The starting design was a 63-residue minibinder that laid its single helix across a cupin type-2 domain-containing protein from Actinomycetota, with its strands forming a second edge of the interface. All structures and binding outcomes described here were computed, and none was measured.

Target sequence: MTDSGPWTVRNLREIDDAAAGHGFGEIQEARFASKELEATRTGLSLQRIKPDRSSAFAHRHREAEEIYVVLSGSGHAHLDGETIELRPLDALRVAPAVVRSFAAGPDGLELLALGAAHPGDAELIPPAG

Starting binder sequence: LKNLKFLEKVKIGDQIVKIYRDPERGTYVVIIYDEKTGKRTRVEMDMEQFAQFRLLLEEILNR

Here is the predicted structure of the unmutated complex.
């Protein structure tokens, strides 16, 4: 049986947490499913922002539309200067050029992030400074 | 950059990202150069900030 067959099944919670691997487990969990699934056209990750944490950096894309699905917890998204409250099973579509970042509420924020694969498509948006 | 230890260089679209460790201050320095505009941005981060940034990079690079 080869690793590159026409399908792959992985349980997302069984994928190694990259945040723990880097010593960042107190801040975030990040499981990058695309590699584990051997996906070439679709990006998928499972992320959990720990309670009351947020990212200073934002990003956007040139081509890729992204969908985020809240699995648990609460928080908000910052989308081009607007703040959108998030709760479980909210699905959020973000057009490529929208600058986005996320913040977790007191219970953390667990998200699936999905989008078409477009290598080199992202632009980092640093904090004002 | 005299006292900074180079860690990593990655390319994100038109951005060249260079990551350094400042051993004297115990911080990370990220320099982002935009090849399209010529703009250079320097951001100094503590360990927590860098952790979040590093995971964002990994997410983007795995997309």
């Amino acid at each position: 049986m080869t690793d590159s067959g026409p399908w792959t099944v992985r349980n997302l919670r069984e994928i190694d947490d990259a945040a723990a691997g880097h010593g960042f487990g107190e801040i975030q969990e990040a499981r990058f499913a695309s590699k584990e699934l051997e996906a070439t056209r679709t990006g998928l990750s499972l992320q959990r922002i720990k309670p009351d944490r947020s990212s200073a950096f934002a990003h956007r894309h040139r081509e890729a539309e992204e969908i985020y699905v809240v699995l648990s917890g609460s928080g908000h998204a910052h989308l081009d200067g607007e703040t959108i409250e998030l709760r479980p099973l909210d699905a959020l579509r973000v057009a490529p050029a929208v600058v986005r970042s996320f913040a977790a509420g007191p219970d953390g924020l667990e998200l699936l992030a999905l989008g078409a694969a477009h290598p080199g498509d992202a632009e980092l948006i640093p904090p004002a400074g | 950059l005299k006292n900074l230890k180079f860690l990593e260089k990655v390319k994100i679209g038109d951005q060249i990202v260079k990551i350094y460790r400042d051993p004297e201050r115990g911080t990370y320095v990220v320099i982002i150069y935009d090849e399209k505009t010529g703009k250079r941005t320097r951001v100094e981060m503590d360990m927590e900030q860098f952790a979040q940034f590093r995971l964002l990079l990994e997410e983007i690079l795995n997309r």

Along the binder's helix, Phe50, Ala51 and Leu55 covered a target surface that included Ala18, Phe24 and Ile27, while Phe53, Leu56, Leu57 and Ile60 gathered around target Leu124. The binder's Glu48 and Arg63 formed salt bridges with target Arg53 and Glu66, respectively. Its strands reached target Phe57 and the stretch from Ala122 to Pro127. Each mutant was built from, and compared with, the best design at that point, called the parent sequence.

Binding was first modeled for Ile12Lys, which weakened the predicted interaction. Ile12, on the binder's first strand, had rested against target Ala122. The mutant could not be placed reliably on the target, but a charged, flexible lysine was plausibly a poor partner for the methyl group of alanine. Ile12 was retained.

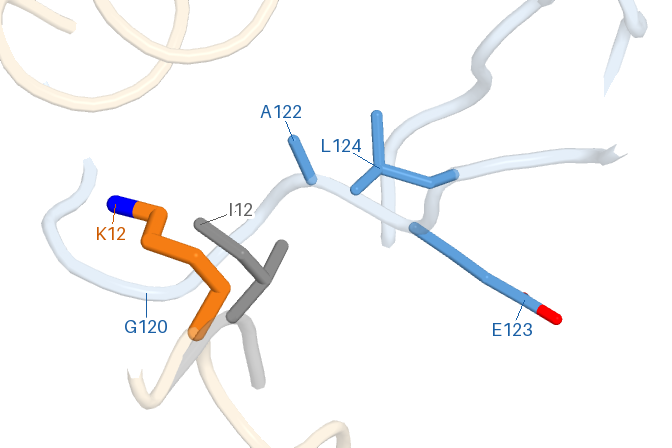
Ile12Lys beside target Ala122 and Leu124, with the old side chain in gray, the new one in orange and target residues in blue. In every panel, a dashed line is a polar contact in that particular model; the text goes by what most predictions agree on, which may be fewer bonds.

In the computational screen, Leu56Ile combined with Leu57Met was predicted to weaken binding. Both helical leucines had contacted target Leu124, and Leu56 also met target His59. The replacements preserved hydrophobicity while changing shape, suggesting that fit mattered here. With no dependable model of the complex, neither could be singled out, and both were dropped.

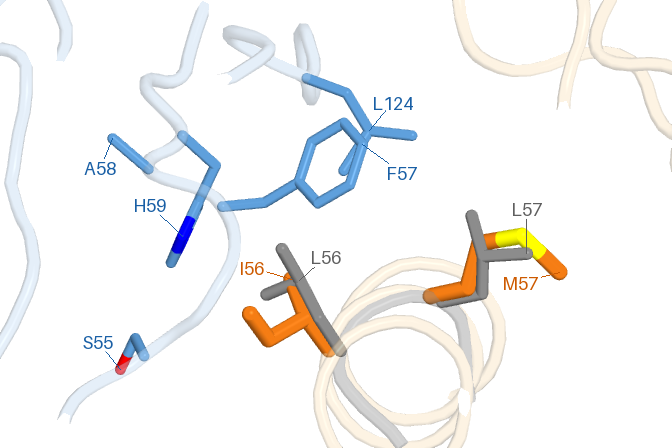
Leu56Ile and Leu57Met near target Phe57, His59 and Leu124.

The Glu58Leu mutant showed essentially unchanged predicted binding. Glu58, in the helix, had hydrogen-bonded to target His22 and lain against target Phe32. Leucine gave up the hydrogen bond but touched both rings, so nonpolar contact may have compensated. The parent sequence was kept.

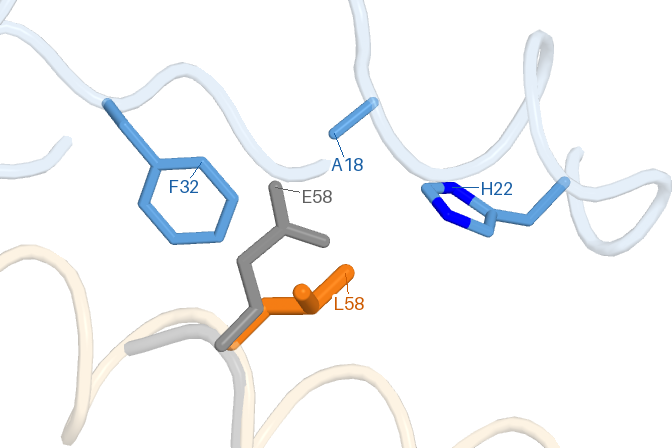
Glu58Leu with target Ala18, His22 and Phe32.

With Phe53Tyr and Asn62Ser together, computed affinity fell far below that of the parent sequence. The binder's Phe53 had sat against target Phe57 and Leu124, whereas Asn62, near the end of the helix, only grazed target Phe32, Ser34 and Lys35. No reliable complex was obtained. Burying a tyrosine hydroxyl among nonpolar groups could have been costly, but the serine's contribution was not separable. Neither was kept.

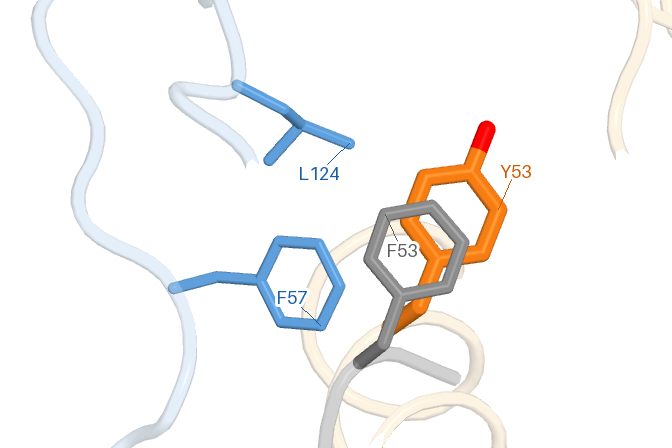
Phe53Tyr with target Phe57 and Leu124.

Binding was next evaluated for Gln15Lys with Gln52Lys, a pair predicted to hurt it severely. Gln15, on the binder's second strand, had contacted target Glu123 and Leu124 and hydrogen-bonded to the latter's backbone. Gln52, in the helix, lay loosely beside target Gln28 and the loop from Arg53 to Ala56. Loss of that hydrogen bond or added positive charge near the target's arginine might have been responsible, although the mutant's position was too uncertain to tell. Both glutamines stayed.

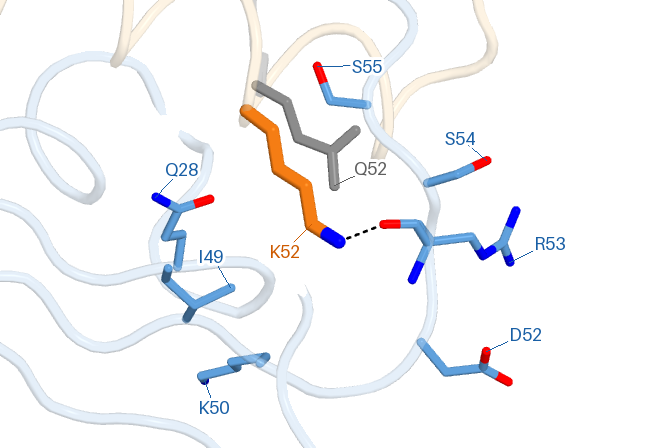
Gln52Lys near target Gln28, Arg53, Ser54 and Ser55.

Leu55Phe was predicted to reduce affinity. The helical leucine had fitted against target Ala18, Ala19, Gln28 and Ala30. Phenylalanine kept these partners and also reached target Phe24 and Phe32, but the binder's Glu58 lost its hydrogen bond to target His22, and its Glu59 lost contact with target Phe32. The larger ring appeared to gain contacts at its neighbors' expense, and leucine was retained.

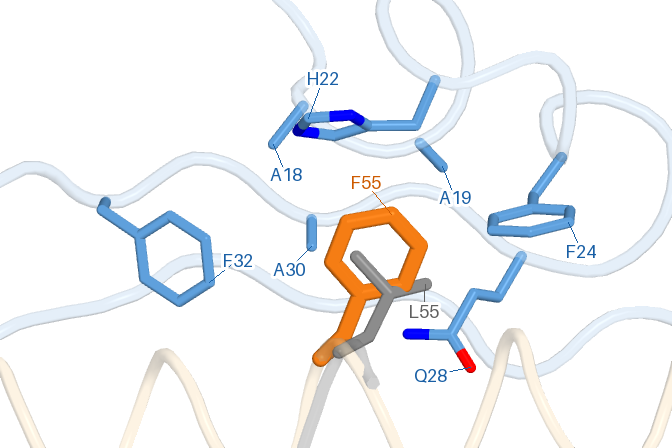
Leu55Phe among target Ala18, Ala19, Phe24, Gln28, Ala30 and Phe32.

The Ile60Ala mutant showed reduced predicted binding to the target. Ile60, late in the helix, had spanned target His59, Ala122 and Leu124. The mutant gave no trustworthy arrangement, but a lone methyl group would probably have left much of that space empty. It was discarded.

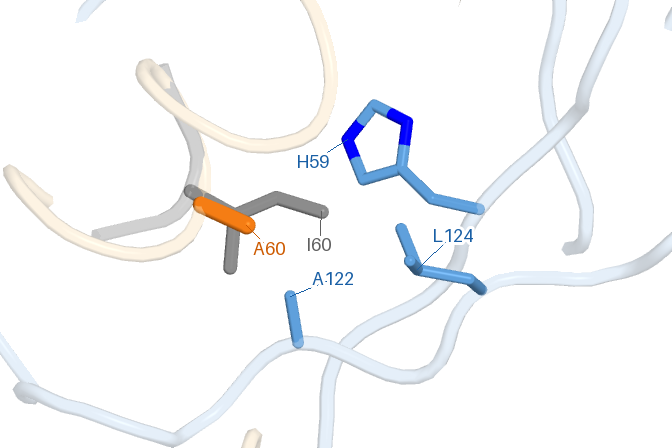
Ile60Ala with target His59, Ala122 and Leu124.

In silico, the affinity of the Gln52Asn mutant improved over the parent sequence. Where glutamine had only brushed the target loop, asparagine settled against target Ser55 and Ala56 and hydrogen-bonded to the Ala56 backbone. One methylene fewer apparently put the amide at a more suitable distance. Elsewhere, the binder's Glu48 and Arg63 gained contact with target Arg53 and Gly43, respectively, and its Ile60 drew away from target Leu124. This mutant became the parent sequence.

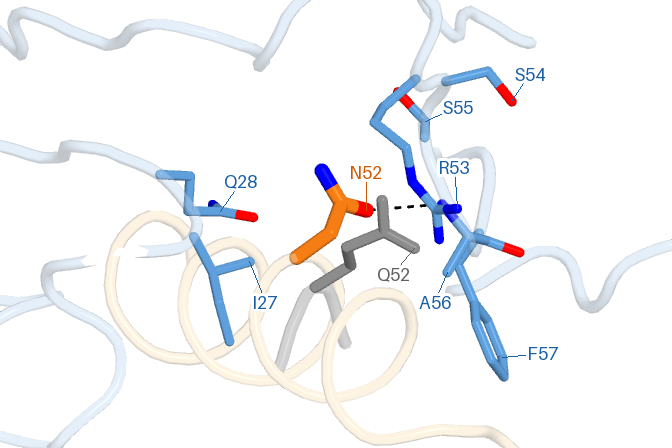
Gln52Asn beside target Gln28, Ser55 and Ala56.

Binding was then modeled for Leu56Ile alone, which sharply weakened the predicted interaction. In the parent sequence, Leu56 lay among target Phe57, His59 and Leu124. Isoleucine has the same volume but branches closer to the backbone and is somewhat less favorable in a helix, so it may have fitted this site poorly. No credible complex was available to confirm this, and Leu56 was kept.

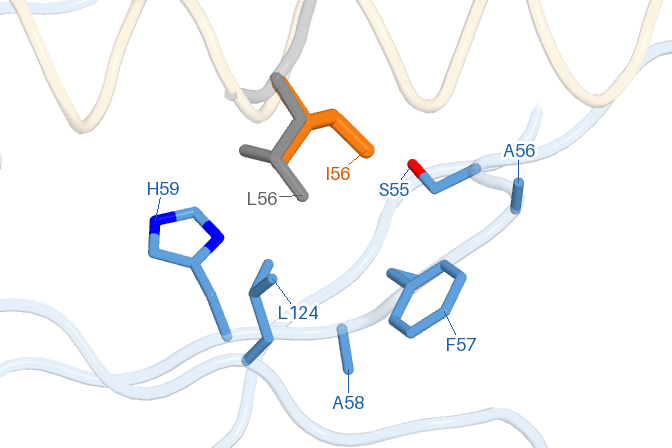
Leu56Ile with target Phe57, His59 and Leu124.

In the screen, Gln49Asn was predicted to weaken binding. Gln49, early in the helix, had been at the fringe of target Ala56. Asparagine made closer contact with it, while the binder's Leu55 lost contact with target Phe32. These small shifts did not clearly explain the decline, and the replacement was not adopted.

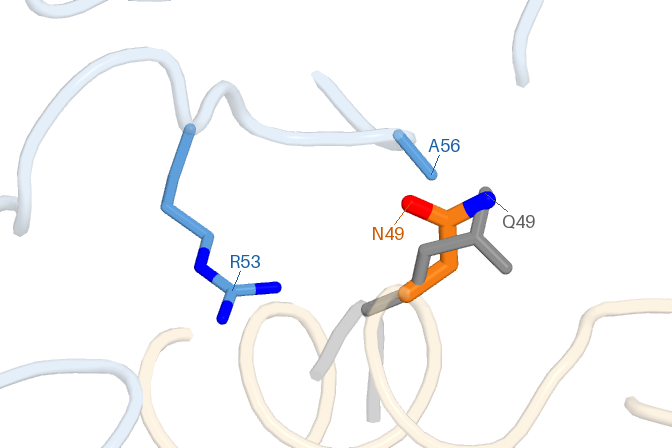
Gln49Asn near target Arg53 and Ala56.

The mutant carrying Met47Arg and Glu59Asp showed improved predicted binding. Met47, near the start of the helix, had touched target Phe24 and Ile27. Arginine kept the Phe24 contact, hydrogen-bonded to the backbone of target Gly23 and formed a salt bridge with target Glu26. Glu59 had contacted target Phe32 and hydrogen-bonded to target Gln47, but lay close to the like charge of target Glu66. Aspartate kept the favorable contacts, also hydrogen-bonded to target Ser45, and no longer showed that close approach.

Either replacement could have supplied the gain, since neither was tested alone. It came despite some losses, including the hydrogen bond from the binder's Asn52 to target Ala56. Both replacements were carried forward.

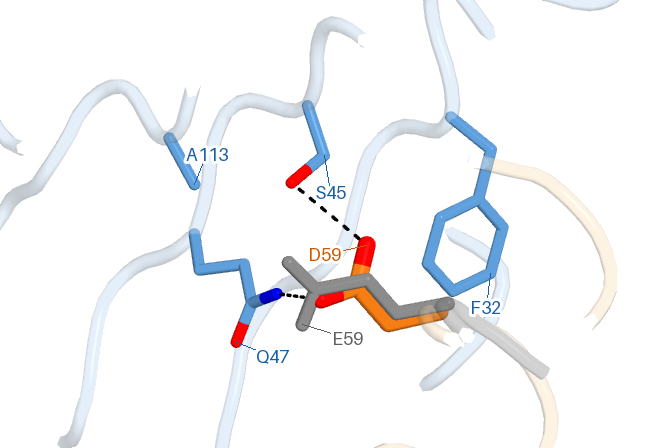
Glu59Asp with target Phe32, Ser45 and Gln47.

Computed affinity for the Glu48Asp mutant rose above that of the parent sequence. Like glutamate, aspartate at this helical position touched target Ile27 and formed a salt bridge with target Arg53, although it no longer lay along the arginine. The binder's Asn52 regained its contact and backbone hydrogen bond with target Ala56. The shorter acid may have let the helix seat better against that loop, and it joined the parent sequence.

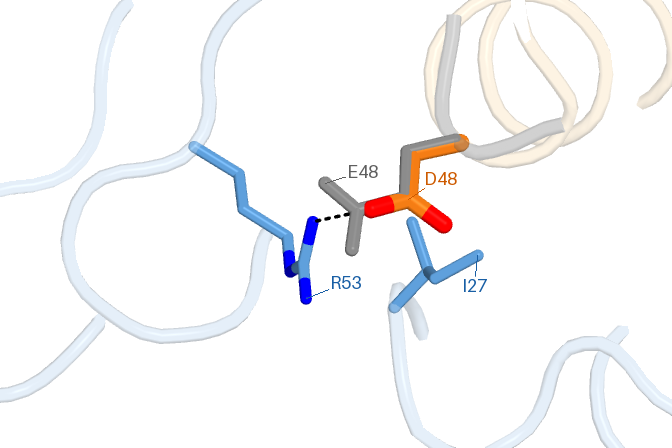
Glu48Asp with target Ile27 and Arg53.

Binding was evaluated for Val17Trp, which was predicted to impair it greatly. Val17, on the binder's second strand, had made only glancing contact with target Leu124. The mutant's placement was unresolved. An indole ring may have crowded the binder side chains already surrounding that leucine or disturbed the binder's own fold. Valine was retained.

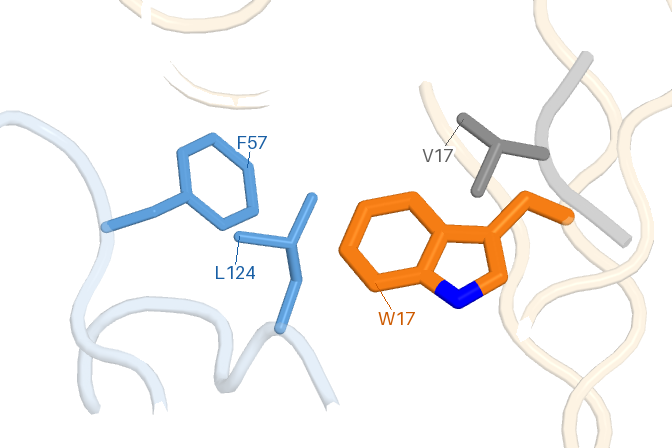
Val17Trp near target Phe57 and Leu124.

Leu56Asn was predicted to cause a large loss of binding. Asparagine gave up the leucine's contacts with target Phe57, His59 and Leu124 and only skimmed target Gln28, Gln47 and Ser55. The binder's Ile60 also parted from target Ala122. Taken with the isoleucine result, this suggested that the site needed both the nonpolar character and the shape of leucine, which stayed in place.

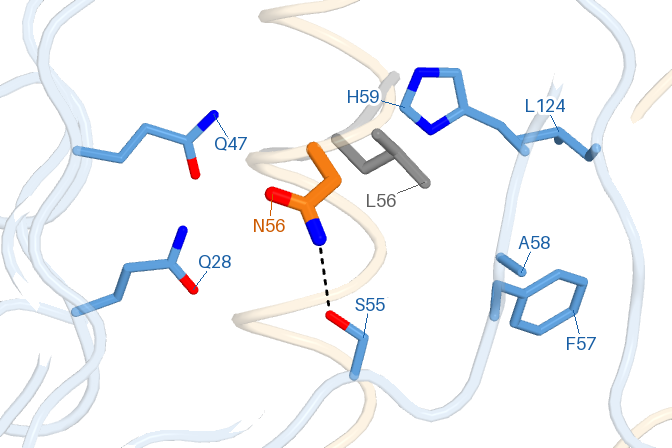
Leu56Asn among target Gln28, Gln47, Ser55, Phe57, His59 and Leu124.

The mutant combining Arg47Val and Phe53Tyr showed much weaker predicted binding, and its position on the target could not be established. Valine could not reproduce the arginine's side-chain hydrogen bond to the target Gly23 backbone, and tyrosine again brought a hydroxyl toward target Phe57 and Leu124. Both mutants containing Phe53Tyr had fared very poorly, which cast suspicion on it without isolating it. The pair was rejected.

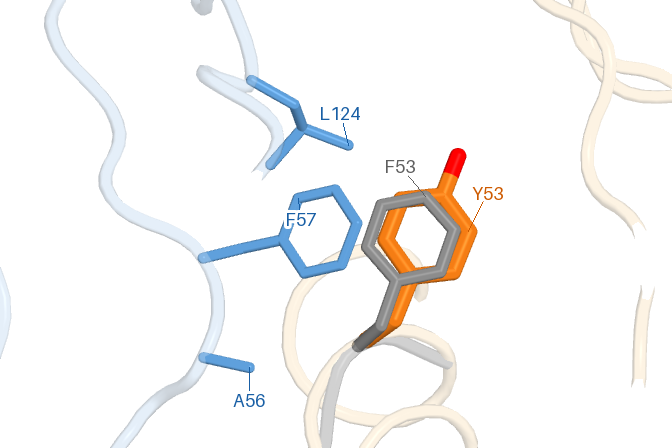
Phe53Tyr with target Ala56, Phe57 and Leu124.

In silico, the affinity of the Asn62Gln mutant was on par with the parent sequence. Glutamine preserved the asparagine's contact with target Phe32 and added hydrogen bonds to target Ser34 and to the backbones of target Ser34 and Leu44. However, the binder's Arg63 lost contact with target Leu44 and Ala113, and its Ile60 with target His59. Gains and losses seemingly canceled, and Asn62 was kept.

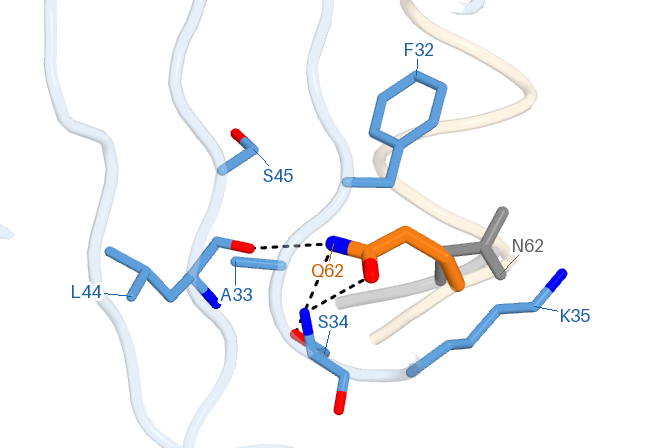
Asn62Gln with target Phe32, Ser34 and Leu44.

Binding was modeled for Ile12Arg, which greatly weakened the predicted interaction. Ile12 by then contacted both Ala122 and Leu124 of the target, whereas arginine only hovered near target Gly120, Asp121 and Ala122, with no salt bridge to the aspartate. The binder's Leu57 also lost contact with target Leu124. As with lysine, a long cation seemed unable to stand in for a compact hydrophobic group, and isoleucine remained.

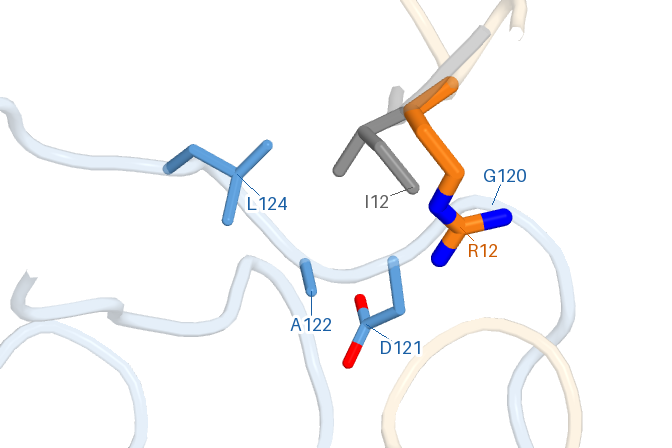
Ile12Arg near target Gly120, Asp121, Ala122 and Leu124.

The best design overall therefore carried Met47Arg, Glu48Asp, Gln52Asn and Glu59Asp, all in the helix. It was predicted to bind far better than the starting design, with a confidently modeled interface. In this model, the binder's Asn52 also hydrogen-bonded to target Gln28 and its Asp14 paired with target Arg62, but the salt bridge from its Arg47 to target Glu26 was absent.

Final binder sequence: LKNLKFLEKVKIGDQIVKIYRDPERGTYVVIIYDEKTGKRTRVEMDRDQFANFRLLLEDILNR

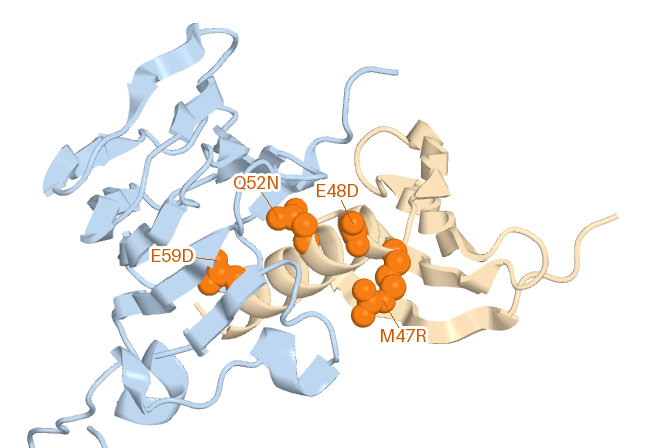
The final complex, with the target in pale blue, the binder in pale orange and the side chains that differ from the start as orange spheres.

Overall, the predictions favored a closely fitted nonpolar core against target Phe57, His59, Ala122 and Leu124. The evidence was most direct for leucine at binder position 56 and isoleucine at 12 and 60, while Phe53 and Leu57 were changed only in pairs. Leucine also suited binder position 55, facing target Ala18 and Ala19, better than phenylalanine.

Around this core, the predictions favored short polar side chains at particular sites: asparagine at binder position 52 for the target Ala56 backbone, and aspartate at 48 for target Arg53. Aspartate at 59, facing target Ser45 and Gln47, and arginine at 47, facing target Gly23 and Phe24, were supported only in combination. Binder positions 58 and 62 tolerated leucine and glutamine, respectively, but shortening Gln49 was unfavorable. The models argued against positive charge at binder position 12, aromatic bulk at 17 or 55, isoleucine or asparagine at 56, alanine at 60 and, less certainly, tyrosine at 53.